# Fitting a minibinder to a bacterial NTF2 family protein

A surface that mixes oily side chains with positive charges poses an awkward chemical problem. Covering nonpolar groups is generally favorable, but taking water away from a lysine or arginine carries a cost. The largely helical site on this target, a bacterial nuclear transport factor 2 (NTF2) family protein, presented both kinds of chemistry to the strands of a 94-residue minibinder.

Target sequence: MKELIETFYTGLNEQNAEKMISCYHEDVVFEDPAFGKLNSDRAKKMWKMLCKNGKDMKIEFSKIEANDQKGSAHWEAWYTFSQTGRSVHNSIDAEFEFKDGKIIKHIDHFNLHQWASQAIGWKGKLLGGTNFFKKKLQQQTNRLLDKF

Starting binder: DIELEEVDKPVEIDIEMNDDNEDLDVDAYVLRPVGTTSEIVYVAVYVFWYNPVAEEYQADIFVFLWNDDGSDTPPEVRVKYDGDTGEVTARLLN

Modelled complex:
């Protein structure tokens, strides 16, 4: 299963959403701080959207651990947040569960406050640690996803 | 890092549009730094809209300083959508 995780992040670094999606089980569930919980169709749509909009994204991944049921990895992303033009360096710890040789559960953990401070500047530093920011960000990202 | 808490105080929103935008959505909050007795608070205004010039959905956050003098007077914010530019702006009225 380590090779499956490697394929997933190689796909992201290539902005190849189809390679990433090929690693997912048809019943996959995804969660992160920016989107919240996403079902299979929405998780796949999210990676398509991020790959299309994140052409300048560079990925490094490391610390891949996996058995037949569970896995984890550390990954980092460098990109420009298009809405503000600000540079972002995000540091993410991922958890995976596997079924039928595919990822059926994927949870990304990162510091949303730190992300917001980079992406939005002083507004993010002020607001990014609040439940209000997290809820509104998730609302906005999901509305963008709905319209993609 | 500053910790903030929501103040149970409404924000009055005045929306000005020179063209229709059915997707325009505005939400606002009054936030106070935890552990302070200062009358100065933050008004955060979240906006989501379709920008027909850029041909994409956009979102923004406007933040203001506001003096909460303890009266019943709410902060008042004007949100302006300009259909010719596709832009949204906001300003504090009081």
């Amino acid at each position: 299963m380590k090779e499956l995780i490697e394929t997933f992040y190689t796909g992201l670094n290539e902005q190849n959403a189809e390679k990433m999606i090929s690693c997912y089980h048809e019943d996959v569930v995804f969660e992160d701080p920016a989107f919240g919980k996403l079902n299979s169709d929405r998780a796949k749509k999210m990676w398509k959207m991020l790959c299309k909009n994140g052409k300048d994204m560079k990925i490094e991944f490391s610390k891949i651990e996996a058995n037949d049921q569970k896995g984890s990895a550390h990954w980092e992303a460098w990109y420009t947040f298009s809405q503000t033009g600000r540079s972002v360096h995000n540091s993410i710890d991922a958890e995976f569960e596997f079924k039928d040789g595919k990822i059926i559960k994927h949870i990304d953990h990162f510091n949303l406050h730190q992300w917001a401070s980079q992406a939005i500047g002083w507004k993010g530093k002020l607001l990014g640690g609040t439940n209000f920011f997290k809820k509104k960000l998730q609302q906005q990202t999901n509305r963008l996803l709905d319209k993609f | 890092d500053i910790e903030l808490e929501e103040v149970d105080k409404p924000v009055e929103i005045d929306i000005e549009m020179n063209d229709d935008n059915e997707d325009l959505d505005v939400d606002a909050y009054v936030l106070r730094p935890v552990g302070t007795t200062s009358e100065i608070v933050y008004v955060a205004v979240y906006v989501f809209w379709y920008n027909p010039v850029a041909e994409e959905y956009q979102a923004d956050i406007f933040v203001f300083l506001w003096n909460d003098d303890g009266s019943d007077t709410p902060p008042e914010v004007r949100v302006k959508y300009d259909g010719d530019t596709g832009e949204v702006t906001a300003r504090l009225l009081n």

All structures and binding effects described here were computed, not measured. Each round applied one or two swaps to the working design, meaning the best variant up to that point. Residues numbered above 100 belong to the target, and the others named here belong to the binder.

## Round 1: T73D

The binder's T73, a loop residue with no lasting contact to the target, became aspartate. Computed binding stayed about level, and the swap was set aside. D73 also made no stable contact, so the added charge probably had no partner within reach.

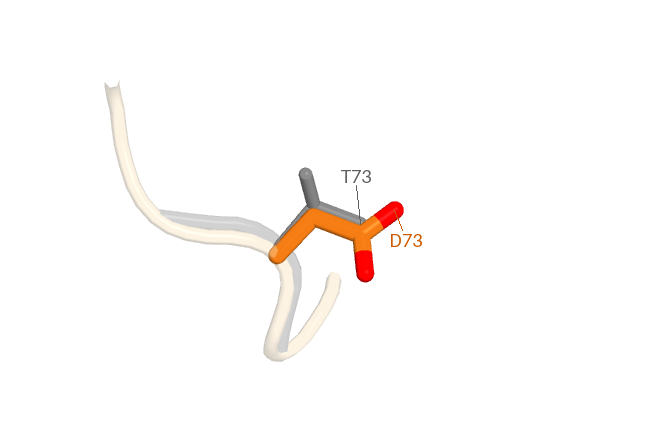
T73D with the old binder overlaid on the new pose, old side chain gray and new orange; target residues, blue in close-ups, are too distant to appear. Each close-up shows one of several predicted models, with close polar atoms joined by dashes; the text follows the consensus of the predictions, so the two can differ.

## Round 2: Y46E

On strand 4, Y46 lay against the target's K136 and was replaced by glutamate. The variant performed much like the working design in silico, so tyrosine stayed. E46 formed a salt bridge with K136, while hydrophobic contacts shifted elsewhere, with binder I61 leaving F133. The new charge pair may have offset the loss of the ring.

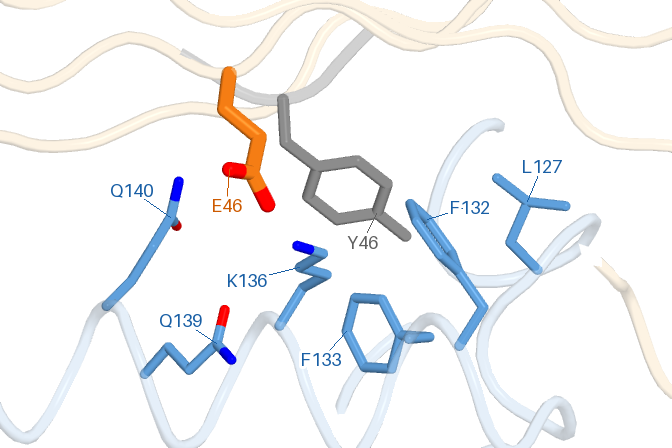
Y46E among target residues including F132, K136 and Q140.

## Round 3: D23Q

This swap neutralized D23, a loop aspartate that only grazed the target's R143 and K147. Predicted affinity hardly moved, and D23 was retained. Q23 found no consistent partner, which suggested that the position contributed little in this pose.

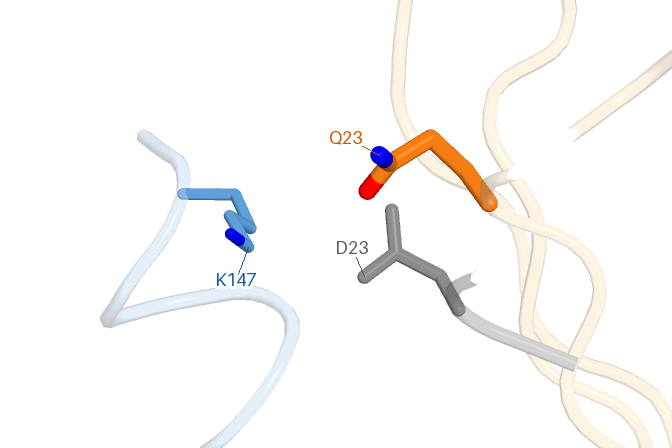
D23Q near the target's K147.

## Round 4: E6K

E6K reversed a charge on strand 1, where the glutamate had no persistent target contact. Computed binding went up sharply, and this became the working design.

K6 rested against the target's F132. Elsewhere, binder D23 gained a salt bridge to K147, Y57 reached L144 and I61 reached L127, while A59 left Q140. Lysine's long hydrocarbon stem can cover an aromatic ring, and that contact, together with the wider resettling, may explain the gain.

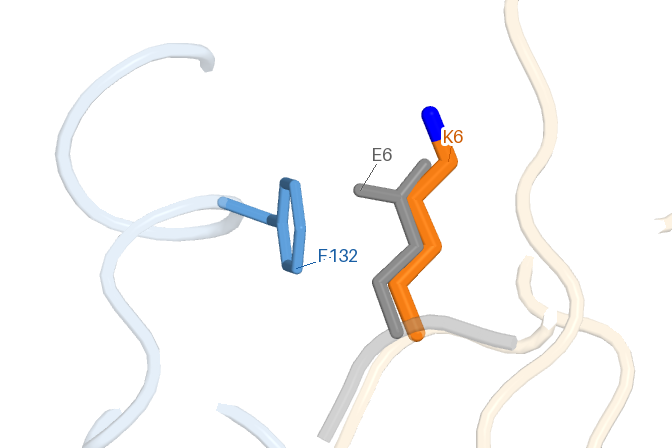
E6K beside the target's F132.

## Round 5: V63I

V63 on strand 5, in contact with the target's W122 and K123, was enlarged to isoleucine. No real change in affinity was predicted, and valine remained. I63 kept those partners and added L126 and L127, a reminder that extra contacts need not bring extra benefit.

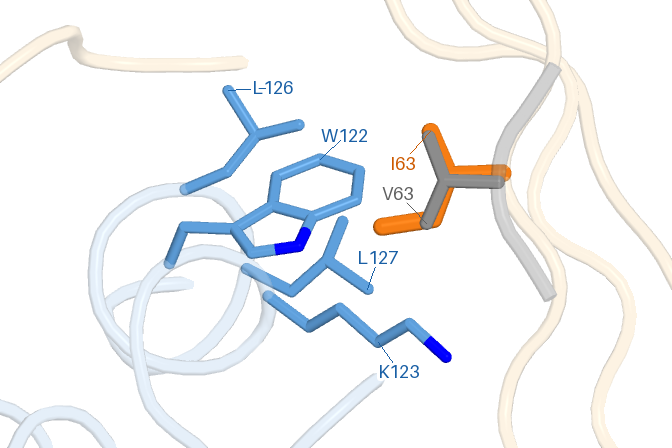
V63I with the target's W122, K123, L126 and L127.

## Round 6: D25S

Serine replaced D25 on strand 3, which lay along the target's R143 and formed a salt bridge with it. The swap was predicted to destabilize the complex greatly and was dropped. S25 still hydrogen-bonded to R143, but a short, neutral hydroxyl was apparently a poor substitute for a carboxylate facing arginine.

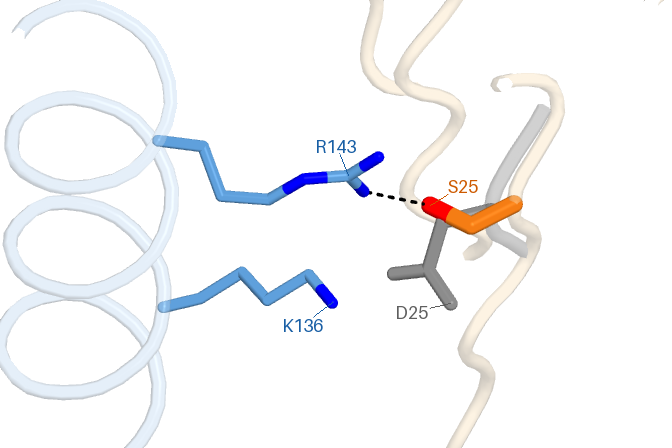
D25S with the target's K136 and R143.

## Round 7: Y42F

Y42F removed the hydroxyl from a strand 4 tyrosine that leaned on the target's L126. The variant roughly tied with the working design in silico and was not adopted. F42 met the same leucine, implying that the ring supplied the useful part of the contact.

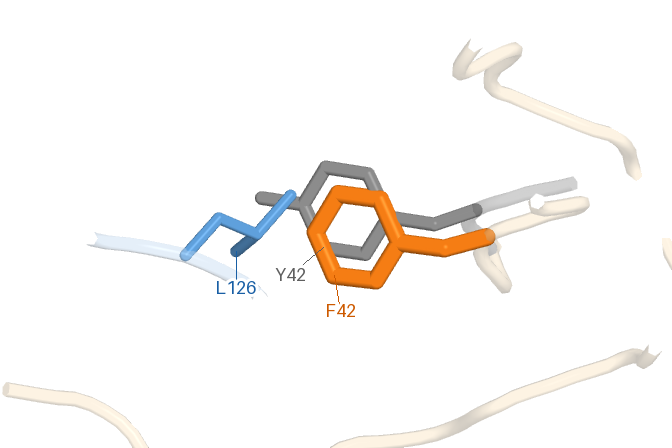
Y42F next to the target's L126.

## Round 8: K6E and D27E

K6, which touched the target's F132, reverted to glutamate, while D27 on strand 3, salt-bridged to K136, was lengthened to glutamate. Together they sent computed binding steeply down, and neither was kept.

E6 lost F132, whereas E27 preserved the bridge. Among other shifts, binder D23 parted from K147. Undoing round 4 could account for the decline by itself, so the effect of D27E remained unresolved.

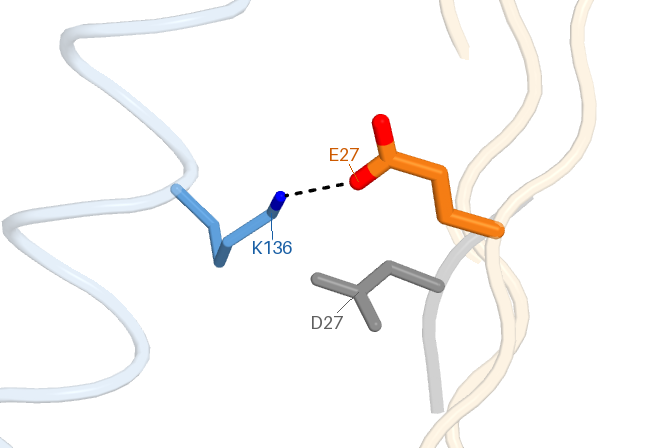
D27E facing the target's K136.

## Round 9: Y57D

On strand 5, Y57 covered the target's L144 and K147 before being changed to aspartate. The variant underperformed badly in silico and was discarded. Its pose could not be modelled reliably, leaving the new contacts unknown. Plausibly, a small acid could not replace a broad ring over leucine and the stem of lysine.

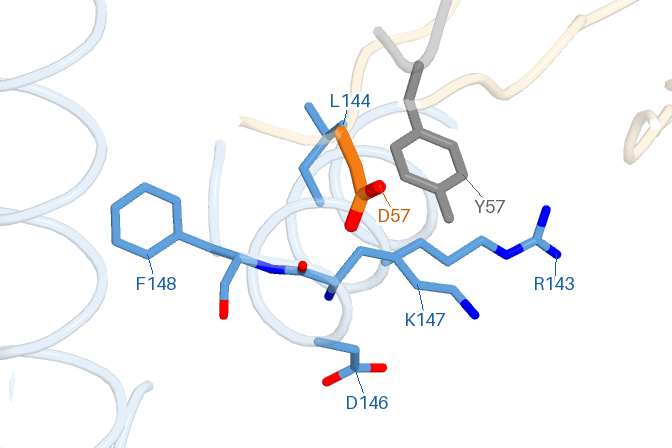
Y57D overlaid on the earlier design's pose, with target residues including R143, L144 and K147.

## Round 10: Y46W

Tryptophan took the place of Y46, which now touched the target's F133 and K136. This was expected to reduce affinity substantially, so tyrosine stayed. W46 kept both partners and reached Q140, but binder A44 lost L127 and I61 lost F133. The bulkier ring may have pushed its neighbors off the target.

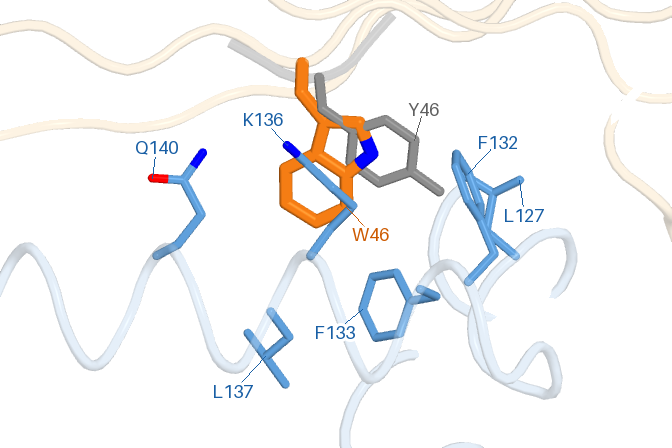
Y46W amid target residues including L127, F133, K136 and Q140.

## Round 11: D19G and L31F

D19, in a loop with no regular target contact, became glycine. L31 on strand 3, which merely brushed the target's L127 and F132, became phenylalanine. The pair outperformed the working design in silico, and both swaps were carried forward.

G19 remained unengaged, while F31 settled against L127, T130 and F132. Better filling of this nonpolar patch seemed the likeliest explanation, although neither swap was tested alone.

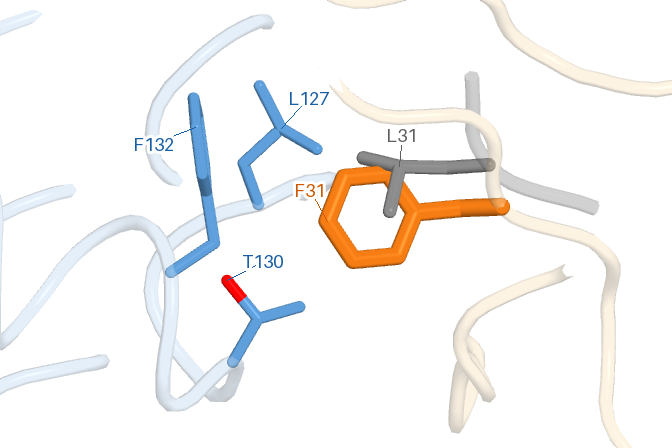
L31F with the target's L127, T130 and F132.

## Round 12: F48Q

F48 on strand 4, lying against the target's Q140 and R143, was exchanged for glutamine. Computed binding was essentially unchanged, and phenylalanine was kept. Q48 still touched R143, though binder D25 lost its salt bridge and Y57 lost L144. The contacts did not explain why those losses were tolerated.

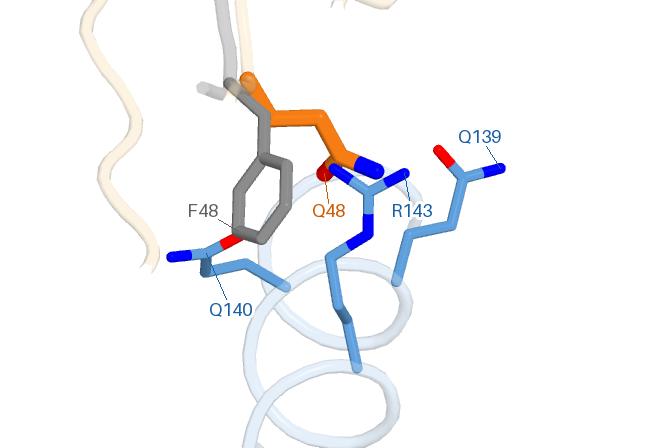
F48Q near the target's Q139, Q140 and R143.

## Round 13: Y46Q

Glutamine was next tried in place of Y46, which by now contacted the target's F132 and K136 and hydrogen-bonded to Q140. Computed binding went down, and the swap was rejected. Q46 retained only K136, and binder F31 slipped off T130. Glutamine probably gave up the ring's contribution without the compensating salt bridge that glutamate had made in an earlier background.

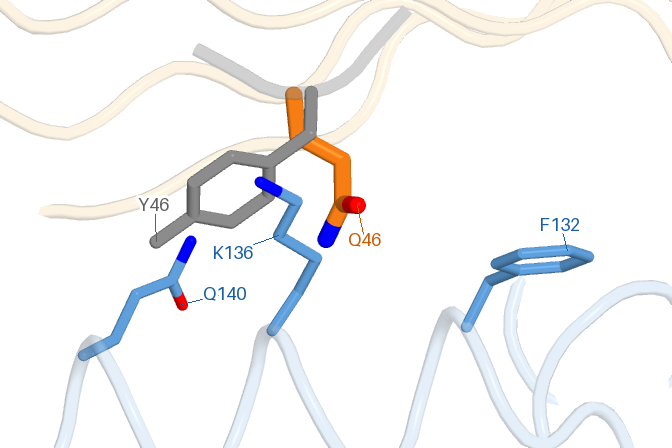
Y46Q with the target's F132, K136 and Q140.

## Round 14: Y46R

The same tyrosine, with the same partners, was then replaced by arginine. A large destabilization of the complex was predicted, leaving Y46 in place. R46 maintained the K136 contact and the hydrogen bond to Q140 but lost F132. Its positive charge beside K136 likely added repulsion to the cost of removing the ring.

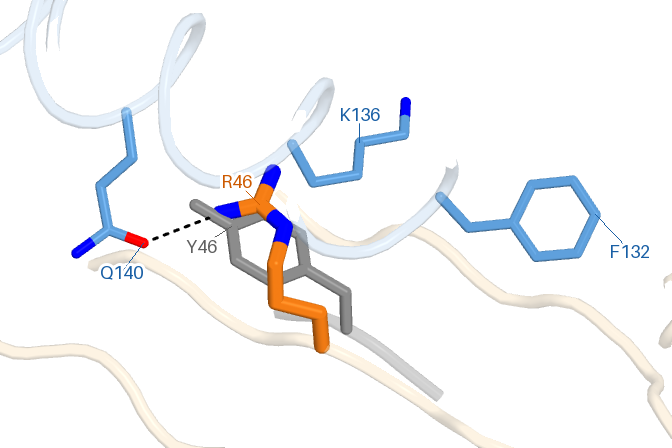
Y46R alongside the target's F132, K136 and Q140.

## Round 15: Y29F and A44Q

Y29 on strand 3, touching the target's F132, became phenylalanine, and A44 on strand 4, touching L127, became glutamine. In silico the combination underperformed by a wide margin, and it was abandoned.

Both new residues kept those partners, but binder D1 and L4 lost contacts as V47 and V63 gained others. A larger polar residue against L127 may have shifted the binder, though the two swaps' effects could not be separated.

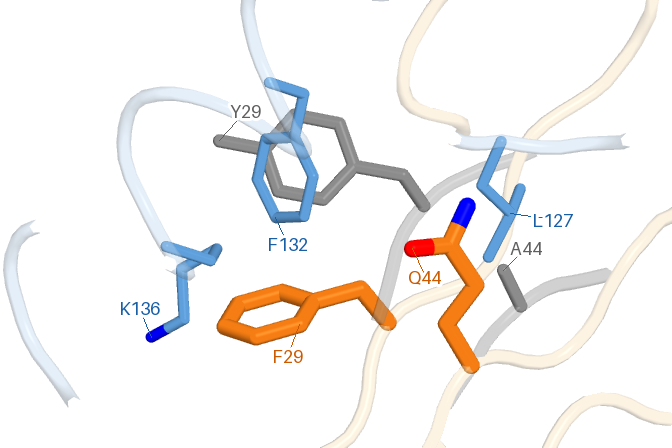
Y29F and A44Q with the target's L127, F132 and K136.

## Round 16: Y42E

Y42, still resting on the target's L126, was changed to glutamate. Computed binding fell heavily, and the working design stood. E42 remained against L126, while binder F31 lost T130. Given that phenylalanine had been tolerated, the likely problem was a charge where leucine needed a nonpolar neighbor.

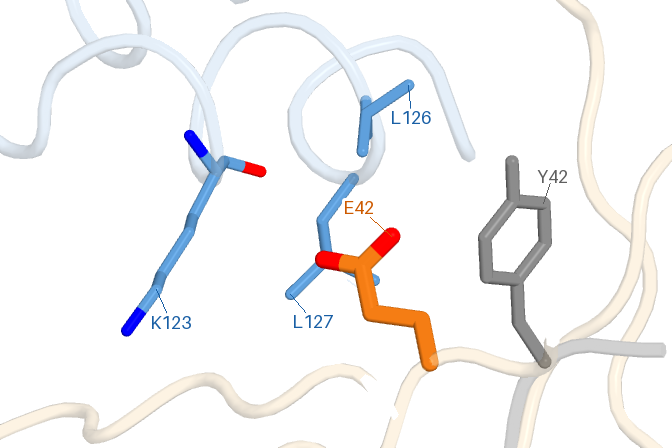
Y42E near the target's K123, L126 and L127.

## Round 17: Y29Q

Glutamine replaced Y29, whose ring sat against the target's F132. The swap was expected to enhance affinity and joined the working design. Q29 still touched F132, while binder D27 gained contact with that ring and D1 reached K125. A slimmer, more flexible side chain may have let its neighbors approach more closely.

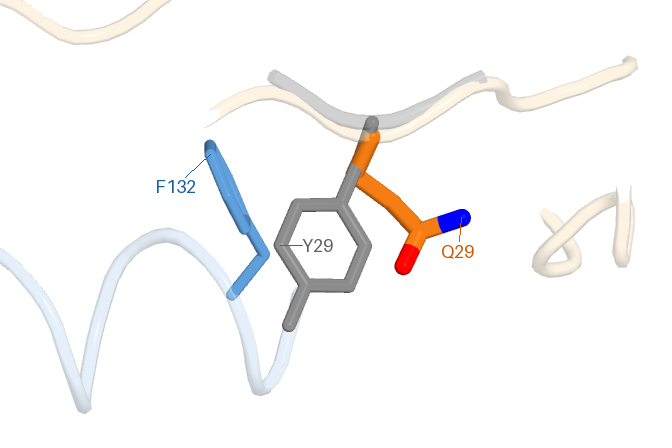
Y29Q beside the target's F132.

## Round 18: I61T

Threonine was substituted for I61 on strand 5, which touched the target's L127 and F133 and made a backbone hydrogen bond to K123. Predicted stability was about the same, so isoleucine remained. T61 lost the nonpolar contacts but kept the hydrogen bond, hinting that the backbone mattered more here than the side chain.

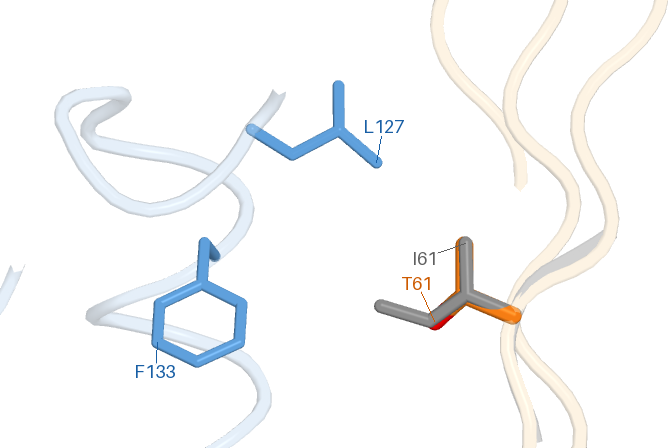
I61T with the target's L127 and F133.

## The design with E6K, D19G, Y29Q and L31F

The best variant overall was the working design from round 17, which far outperformed the starting binder in silico and had a confidently modelled interface.

Final binder: DIELEKVDKPVEIDIEMNGDNEDLDVDAQVFRPVGTTSEIVYVAVYVFWYNPVAEEYQADIFVFLWNDDGSDTPPEVRVKYDGDTGEVTARLLN

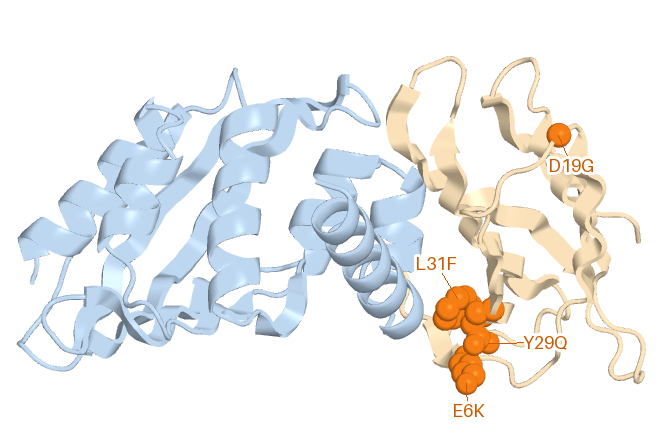
The final complex, with the target pale blue, the binder pale orange and side chains that differ from the start as orange spheres.

## What this target wants from a binder

The predictions favored close, mostly nonpolar cover for the target's L126, L127 and F132. That meant an aromatic ring at binder position 42, lysine rather than glutamate at 6, and glutamine rather than tyrosine at 29. Phenylalanine at 31 and alanine at 44 also appeared suitable, though the evidence came only from paired swaps.

Around that patch, the final model matched the target's positive charges with binder aspartates: D25 with R143, D27 with K136, D23 with K147 and D60 with K123. Of these, D25 had the clearest support. Tyrosine was favored at 57, over L144 and K147, and at 46, where only glutamate matched it. Positions 23, 48, 61, 63 and 73 tolerated the swaps tried without gaining from them.

The predictions argued against acids at 42 or 57, against losing the acid at 25, and against tryptophan, arginine or glutamine at 46. Even on this positively charged site, they favored negative charge only selectively, and preferred to keep the rings that covered its leucines.